Side-chain replacements in a minibinder against a glycosyltransferase 2-like protein

The target was a bacterial glycosyltransferase 2-like domain-containing protein.

Target sequence: MVSEFLVSVVIPVYNAEKFVERAIKSALAQAEVAEVIVVDDGFGDGAFDICAHMAAIEPKVKHIWHENRANHGAGAARNLGILHASYPYIAFLDADDYYLPNRFKHTKATFLNAPVIPPKNSHI

Starting minibinder sequence: MSKKERREIAKEFLKEYKEILKIKSPHKRDKQSLLLVNTFASKYGIKFDLNQPKPGQAFYNHLLQ

Predicted starting complex, target first:
């Protein structure tokens, strides 16, 4: 396995108490996933306790949240997760969704074959 | 969204993206690129799949379509 294809999964959580455990477990089931970063934006519901429990029992799971909540939004939560990601490939999973088996099989192949665009010679 | 609006957003994006491309560490550069893409997509309500390699280049190309 190429060591550079390890995945950080970012899961923004906003009042997803009924679904979040399944989402986290589906990410943990993927061989390529090295960490699952759960970004909690829900205060005063049961999702927080579920995420905290999963982080306590699953070494790959990290439970984080905004220190200063002015406005909620998946964009802000995604950015917080990106900032905390430790692995080269960052994937995003909604808390009310879940991965099927082999989610990163095709992504891995595409990543291994992706053209290299040198920064110094880019027209961008 | 109109082509004119996308081109103006692309000009704004490119100003910041050019600075990111100067970052020598590939890992830091890729992370900053992803942060910029997500920020712009969220700010302007642009549907864009973040789950792909090299999202900075892909996003810029998406804006120019």
């Amino acid at each position: 396995m190429v060591s550079e294809f390890l995945v950080s999964v970012v899961i923004p959580v906003y009042n997803a108490e009924k679904f979040v455990e399944r989402a986290i477990k589906s990410a943990l089931a993927q061989a390529e996933v090295a960490e699952v970063i759960v970004v909690d934006d829900g205060f005063g519901d049961g999702a927080f306790d579920i995420c905290a429990h999963m982080a306590a029992i699953e070494p790959k799971v990290k439970h984080i949240w905004h220190e200063n909540r002015a406005n909620h939004g998946a964009g802000a939560a995604r950015n917080l997760g990106i900032l905390h990601a430790s692995y080269p490939y960052i994937a995003f999973l909604d808390a009310d969704d879940y991965y099927l088996p082999n989610r990163f099989k095709h992504t891995k192949a595409t990543f291994l074959n992706a053209p290299v665009i040198p920064p110094k010679n880019s027209h961008i | 969204m109109s082509k004119k609006e996308r081109r103006e957003i692309a000009k704004e994006f490119l100003k910041e993206y050019k600075e990111i491309l100067k970052i020598k560490s590939p890992h830091k550069r890729d992370k900053q690129s992803l942060l910029l893409v997500n920020t712009f997509a969220s700010k302007y309500g642009i549907k864009f799949d973040l789950n792909q390699p090299k999202p900075g280049q892909a996003f810029y190309n998406h804006l120019l379509q």

All the structures and binding outcomes here are computed predictions, and none was measured.

We began with Tyr60Glu, in the binder's third helix, where the tyrosine rested against Ile124 at the very end of the target chain. The variant was expected to be a much weaker binder than the starting design. It could no longer be placed reliably on the target, perhaps because a negative charge sat badly beside that nonpolar residue.

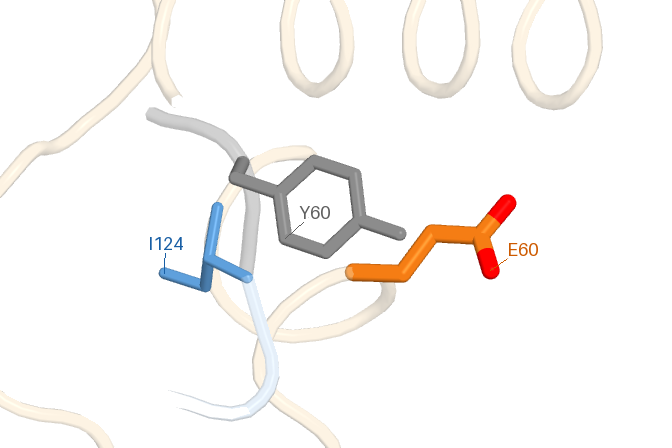
Tyr60Glu near target Ile124, overlaid on the earlier pose, with the old side chain in gray, the new one in orange and target residues in blue. Throughout, dashed lines are the polar contacts of just the one model drawn; only those that persist from model to model count as bonds in the text.

The second step made two replacements in the binder's second helix, His27Gln and Leu34Lys. The histidine lay against the target's Pro88, and the leucine against its Ile82, Ile90 and Phe92. Together they gave what was expected to be a far weaker binder, with no dependable binding position. Burying a charged lysine in that greasy patch would be costly, although the glutamine may have contributed too.

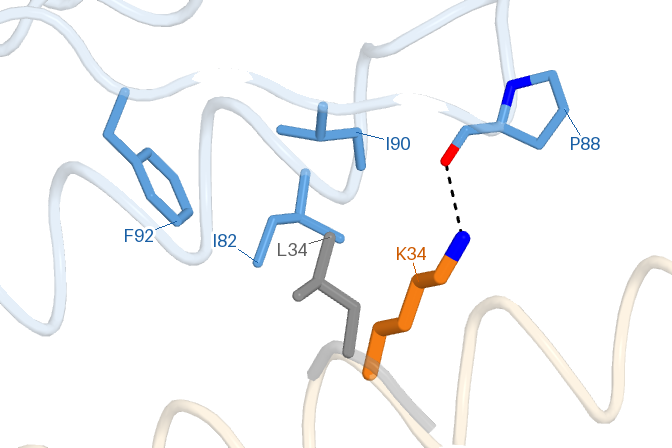
Leu34Lys with target Ile82, Pro88, Ile90 and Phe92.

Then we returned to the tyrosine that touched the target's Ile124, this time with Tyr60Ile. Expected binding was about the same. The isoleucine only grazed target Asn121, while the binder's Lys11 picked up a contact with Ile124. So the ring was apparently dispensable, which suggests that the earlier trouble came from introducing glutamate.

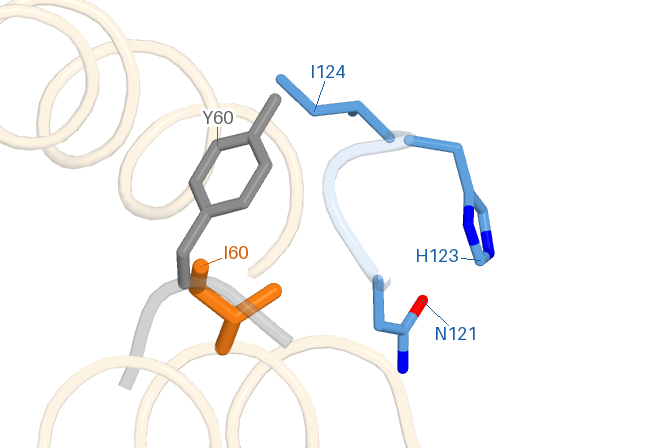
Tyr60Ile with target Asn121, His123 and Ile124.

Next came Leu34Phe with Leu50Thr. Both leucines touched the target's Phe92, the latter from a binder loop, and Leu34 also met Ile82 and Ile90. This design was expected to be a much weaker binder, and its placement was uncertain. The phenylalanine may have crowded the patch, or the small, polar threonine may have left Phe92 poorly covered.

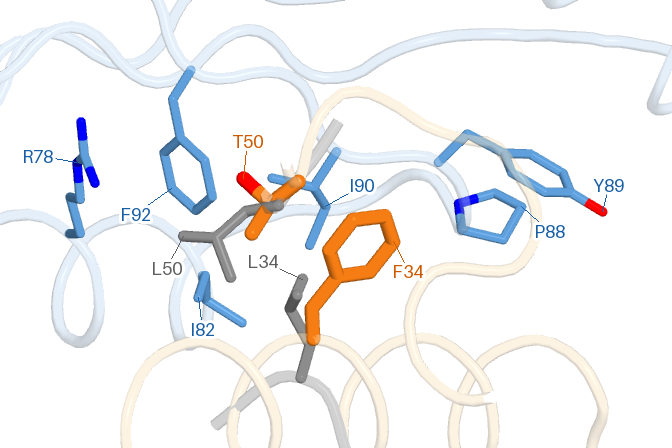
Leu34Phe and Leu50Thr with target Arg78, Ile82, Pro88, Tyr89, Ile90 and Phe92.

Leu35Met and Thr39Gln were tried together, one turn apart on the binder's second helix. The leucine leaned on Asn79, Ile82 and Leu83 of a target helix, and the threonine hydrogen-bonded to Asn79. Again a far weaker binder was expected, and no trustworthy arrangement emerged. Both new side chains were longer and more flexible, and either could have disturbed a close fit between the helices.

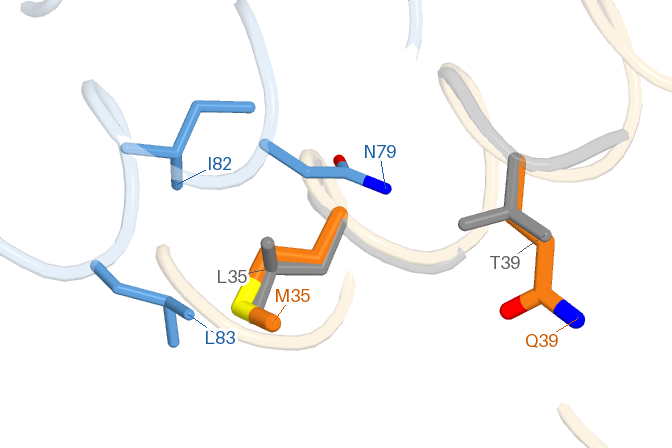
Leu35Met and Thr39Gln, overlaid on the earlier pose, with target Asn79, Ile82 and Leu83.

Arg29Leu changed a residue of the same binder helix that had no lasting contact with the target. The result was expected to be a much weaker binder, whose position on the target could not be settled. The contacts did not explain this. The arginine may have helped support the binder's own fold.

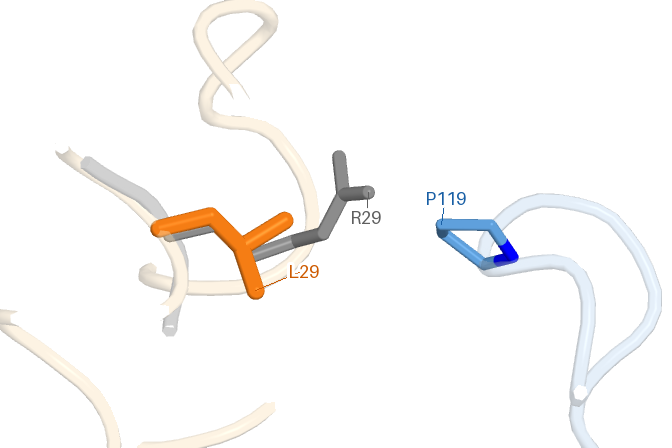
Arg29Leu, overlaid on the earlier pose, with target Pro119.

In the following step, Leu50Phe alone replaced the loop leucine that sat against the target's Phe92. We obtained a design expected to be a far weaker binder. Yet the ring kept Phe92 and reached target Arg78, while the binder's Lys11 gained a contact with target Ile124, and its Leu14 and Tyr60 with target Pro119. More contacts did not mean a better prediction; possibly the rigid ring fitted this spot less comfortably than leucine.

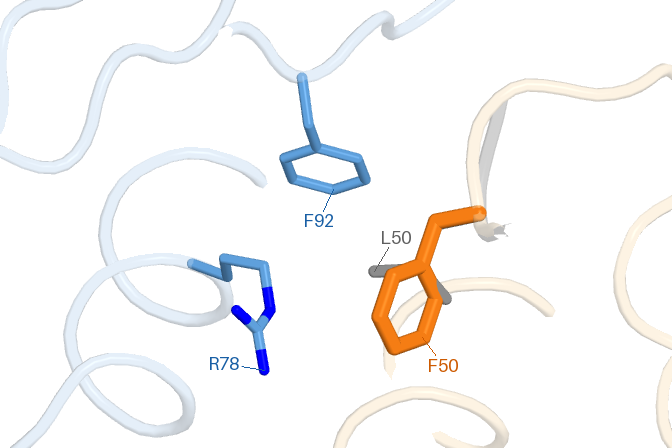
Leu50Phe with target Arg78 and Phe92.

Arg29Tyr was then combined with Lys31Asp. The arginine had no regular partner on the target, but the lysine lay along target Ile82 and hydrogen-bonded to the backbone of Ile82, Leu83 and Ala85. The pair was expected to make a much weaker binder, and the complex was not predicted reliably. Lysine can donate hydrogen bonds to the carbonyls exposed at the end of a helix, whereas aspartate would repel them. Still, replacing Arg29 had already been damaging by itself, so the cause remained open.

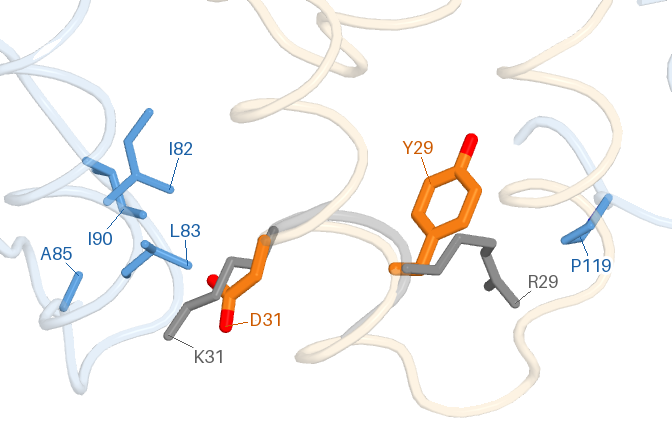
Lys31Asp and Arg29Tyr, overlaid on the earlier pose, with target Ile82, Leu83, Ala85, Ile90 and Pro119.

Another step paired Asn38Trp, in the binder's second helix, with Gln57Ile, in its third. The asparagine nestled against the target's Arg78 and Asn79, hydrogen-bonding to both and to the backbone of Gly75, while the glutamine merely brushed target Ile117. A far weaker binder was expected, with no convincing placement. The likelier cause was the bulky tryptophan, which could hardly reproduce that compact polar network.

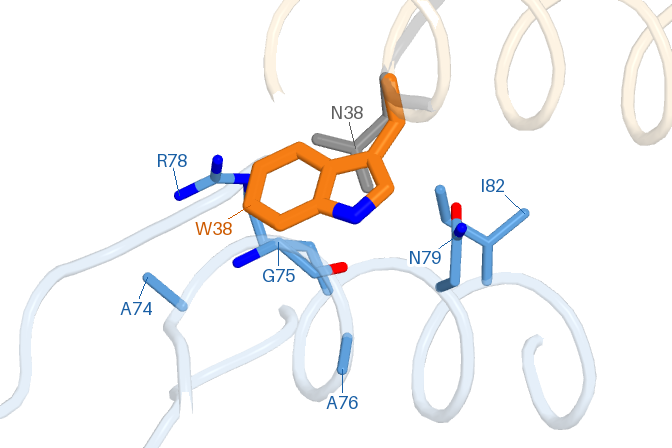
Asn38Trp, overlaid on the earlier pose, with target Ala74, Gly75, Ala76, Arg78, Asn79 and Ile82.

Thr39Tyr replaced just the threonine that hydrogen-bonded to the target's Asn79. This variant was expected to be a much weaker binder, and it found no reliable position either. Tyrosine also has a hydroxyl, but carries it much farther from the backbone. With the earlier glutamine variant, this suggested that the position needed a short side chain.

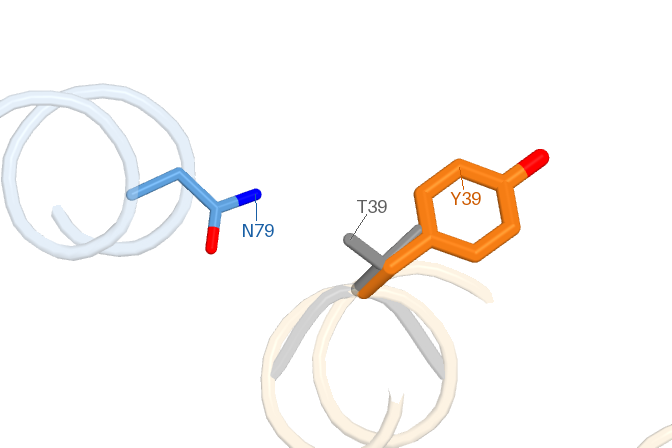
Thr39Tyr, overlaid on the earlier pose, with target Asn79.

Still working from the starting design, we came to Asp30Tyr, at a position in the second helix with no consistent target contact. The variant was expected to be a much stronger binder, and it became the best design so far. The tyrosine settled against the target's Tyr89, Ile90 and Phe111 and hydrogen-bonded to the backbone of Ile90, in a strand. Elsewhere, the binder's Lys11 met target Ile124, and its Leu14 and Tyr17 met target Pro119. The tyrosine probably helped by covering nonpolar surface that a short, charged aspartate could not use, while also supplying a polar partner for the strand.

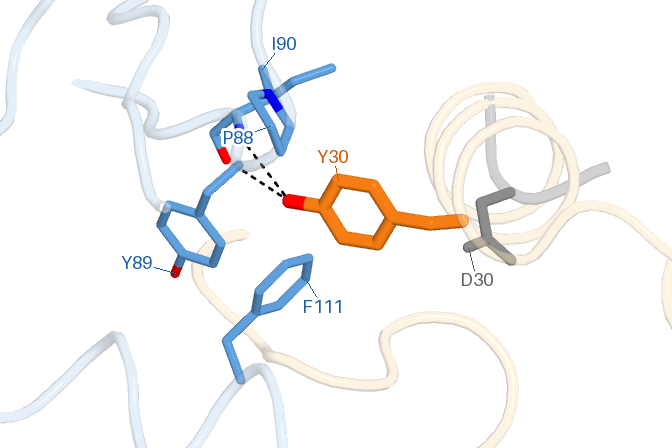
Asp30Tyr with target Pro88, Tyr89, Ile90 and Phe111.

With Tyr30 carried forward, Lys54Tyr altered a binder loop residue that touched the target's Ala114. It was expected to be a weaker binder than the best design so far. The tyrosine kept Ala114, added target Pro118 and hydrogen-bonded to the backbone of target Pro115, but the binder's Lys11, Leu14 and Tyr17 lost their newly gained contacts. The ring may have shifted the target's tail, though the contacts alone gave no clear explanation.

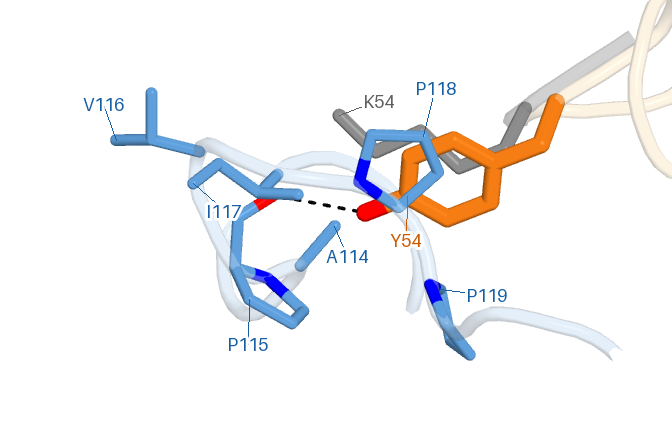
Lys54Tyr with the target stretch from Ala114 to Pro119.

Leu64Ile concerned a residue near the end of the binder's third helix that made no persistent contact with the target. The design was expected to be an about equally strong binder. Isoleucine stayed off the interface too, as seems reasonable for so similar a side chain, and Leu64 was retained.

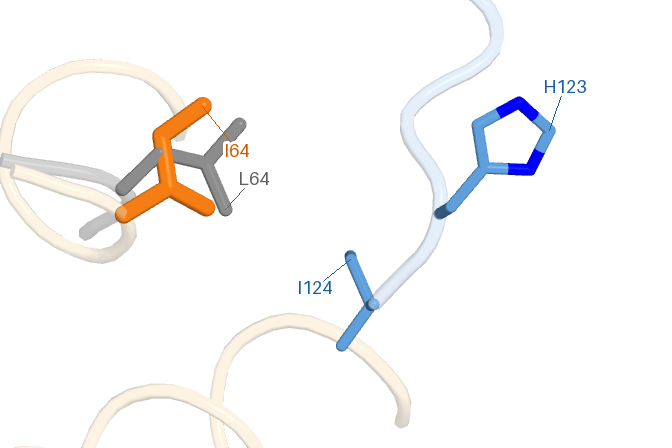
Leu64Ile with target His123 and Ile124.

We then took Leu34Ala together with Asn38Gln. The leucine covered the target's Ile82, Ile90 and Phe92, and the asparagine hydrogen-bonded to its Arg78, Asn79 and Gly75 backbone. Even with Tyr30 present, a far weaker binder was expected, and its placement became unreliable. Alanine would leave a hollow over the nonpolar patch, and glutamine's extra carbon could push the amide past its partners. Either might have been enough.

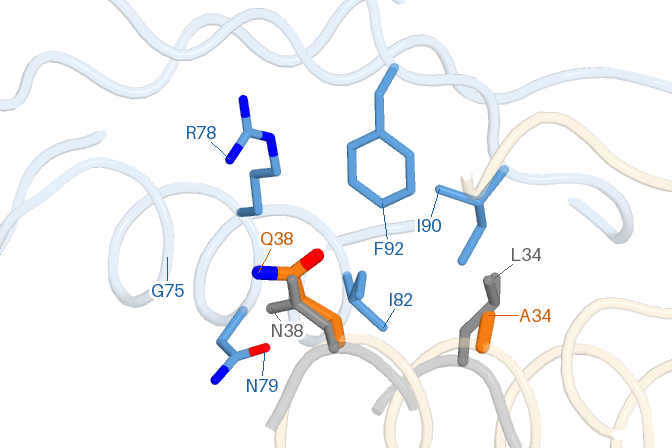
Asn38Gln and Leu34Ala with target Gly75, Arg78, Asn79, Ile82, Ile90 and Phe92.

Tyr17Trp and Gln57Arg both faced the target's tail. In the best design so far, Tyr17 of the first helix touched target Pro119, and Gln57 hydrogen-bonded to the backbone of target Ile117. Expected binding hardly changed, and the pair was not kept. The binder shifted, with the tryptophan against target Ile124 and the arginine skimming target Lys120. Binder Lys31 gained a hydrogen bond to the target's Leu83 backbone, while binder Lys11, Leu14 and Lys54 lost contacts. The tail seemed able to accommodate different arrangements.

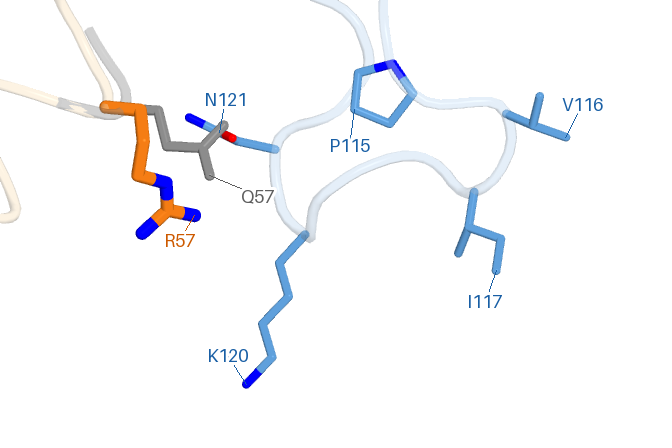
Gln57Arg with target Pro115, Val116, Ile117, Lys120 and Asn121.

Next, Leu35Phe replaced the leucine lying on the target's Asn79, Ile82 and Leu83, and Gln57Glu replaced the glutamine bonded to its Ile117 backbone. The variant was expected to be neither a stronger nor a weaker binder, so the best design so far stood. Phenylalanine kept the leucine's partners, suggesting room for a larger nonpolar group. The glutamate had no regular contact, and the binder's Lys11, Leu14 and Tyr17 let go of the target's tail. Unless gains and losses cancelled, those tail contacts mattered little.

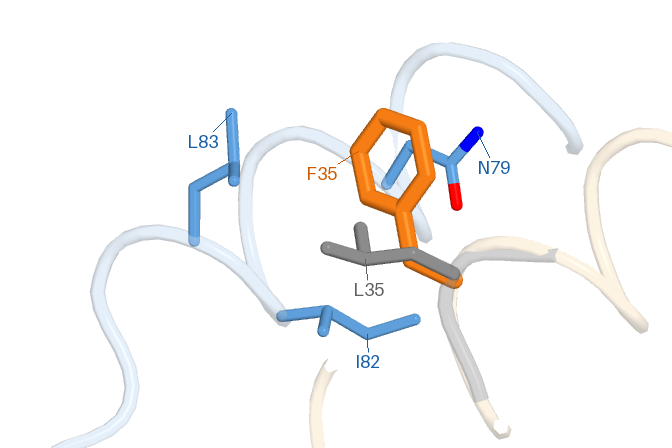
Leu35Phe with target Asn79, Ile82 and Leu83.

Ser42Asp, in the second helix, came with Pro53Leu, in the following loop. The serine lightly touched the target's Gly75 and Arg78, and the proline rested on its Thr110, Phe111 and Ala114. This design was expected to be a stronger binder and took over as the best design so far. The aspartate sat against Gly75, and the leucine kept Thr110 and Phe111 while trading Ala114 for target Tyr89 and Thr107. The tail contacts of binder Lys11, Leu14 and Tyr17 again disappeared. Leucine may have filled out the nonpolar patch shared with Tyr30, and aspartate may have suited the positive charge of nearby Arg78, although no salt bridge appeared. Neither was tried alone, so neither could take the credit.

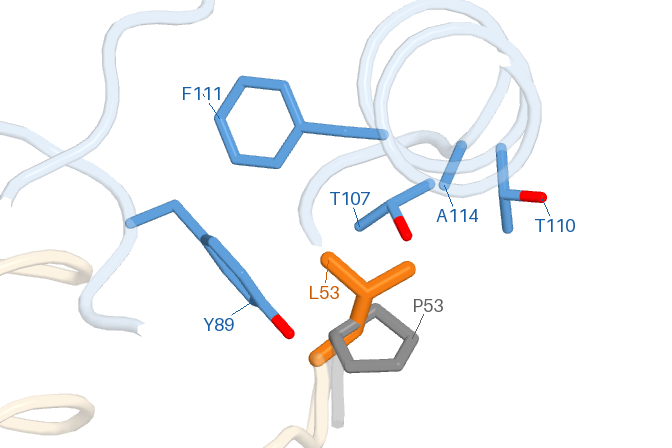
Pro53Leu with target Tyr89, Thr107, Thr110, Phe111 and Ala114.

From a design now carrying Tyr30, Asp42 and Leu53, we tried Leu50Tyr with Lys54Met. Leu50 still sat on the target's Phe92, and Lys54 just reached its Ile117. The outcome was expected to be a much weaker binder. The tyrosine touched Arg78 and Phe92 on the target, the methionine lay against Ile117, and binder Lys31 gained contact with target Leu83. However, binder Asn51 lost its hydrogen bond to the Phe92 backbone, and binder Leu53 lost target Thr107. Given the earlier phenylalanine result, a ring at position 50 probably fitted poorly, though the methionine could have shared the blame.

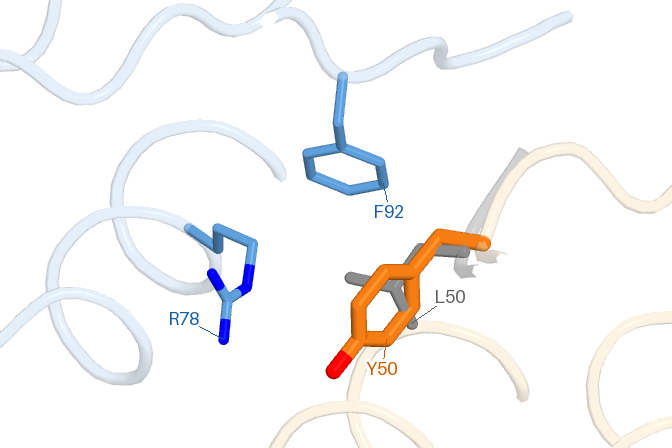
Leu50Tyr with target Arg78 and Phe92.

Leu21Lys changed a residue of the binder's first helix that made only glancing contact with the target's Pro119 and Ser122. It was expected to be about as strong a binder as the best design so far, and was not adopted. The lysine likewise only brushed the target, at Pro119 and Ile124, so its charge could probably stay in water.

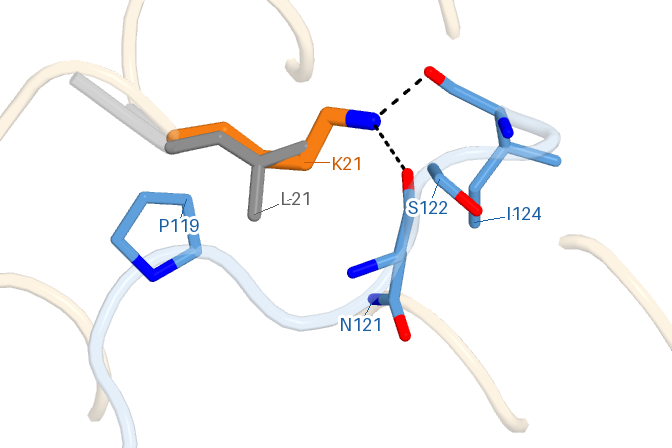
Leu21Lys with target Pro119, Asn121, Ser122 and Ile124.

The best design overall therefore carried Asp30Tyr, Ser42Asp and Pro53Leu. It was expected to be a much stronger binder than the starting design, and its interface was predicted with confidence.

Final minibinder sequence: MSKKERREIAKEFLKEYKEILKIKSPHKRYKQSLLLVNTFADKYGIKFDLNQLKPGQAFYNHLLQ

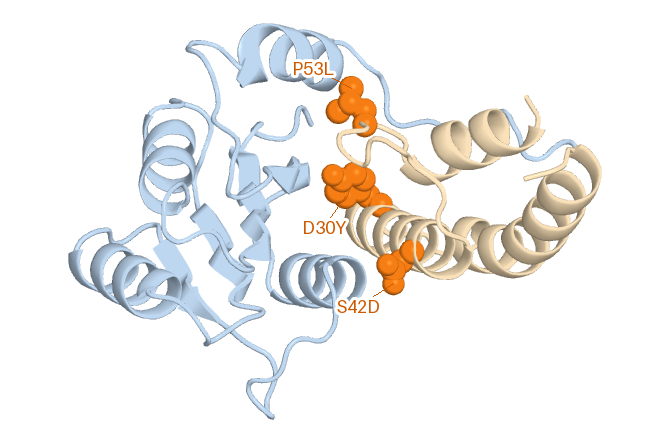
The whole final complex, with the target in pale blue, the binder in pale orange and the side chains that differ from the start as orange spheres.

So what did this target want? The predictions favored an interface carried by the binder's second helix and the loop after it, covering the target's nonpolar surface with side chains of suitable size. The clearest gain came from tyrosine at binder position 30, against target Tyr89 and Ile90 and hydrogen-bonded to the strand backbone. Leucine was favored at 34, over target Ile82, Ile90 and Phe92, and at 50, over Phe92. Position 35 took leucine or phenylalanine, and Leu53, facing the target's Thr107, Thr110 and Phe111, was favored in combination with Asp42.

Around that surface, the predictions favored keeping the binder's polar anchors: Lys31 for the target backbone at Ile82 and Ala85, the short Asn38 and Thr39 for the target's Gly75, Arg78 and Asn79 region, and Asn51 for its Phe92 backbone. Some of these preferences, like that for Leu34, rested on paired replacements or on contacts alone.

The predictions argued against aromatic rings at binder positions 39, 50 and 54, against glutamate at 60, and against replacing Arg29 merely because it lacked a target partner. Extra contacts with the target's tail were no dependable guide, since they came and went in stronger and weaker predicted binders alike.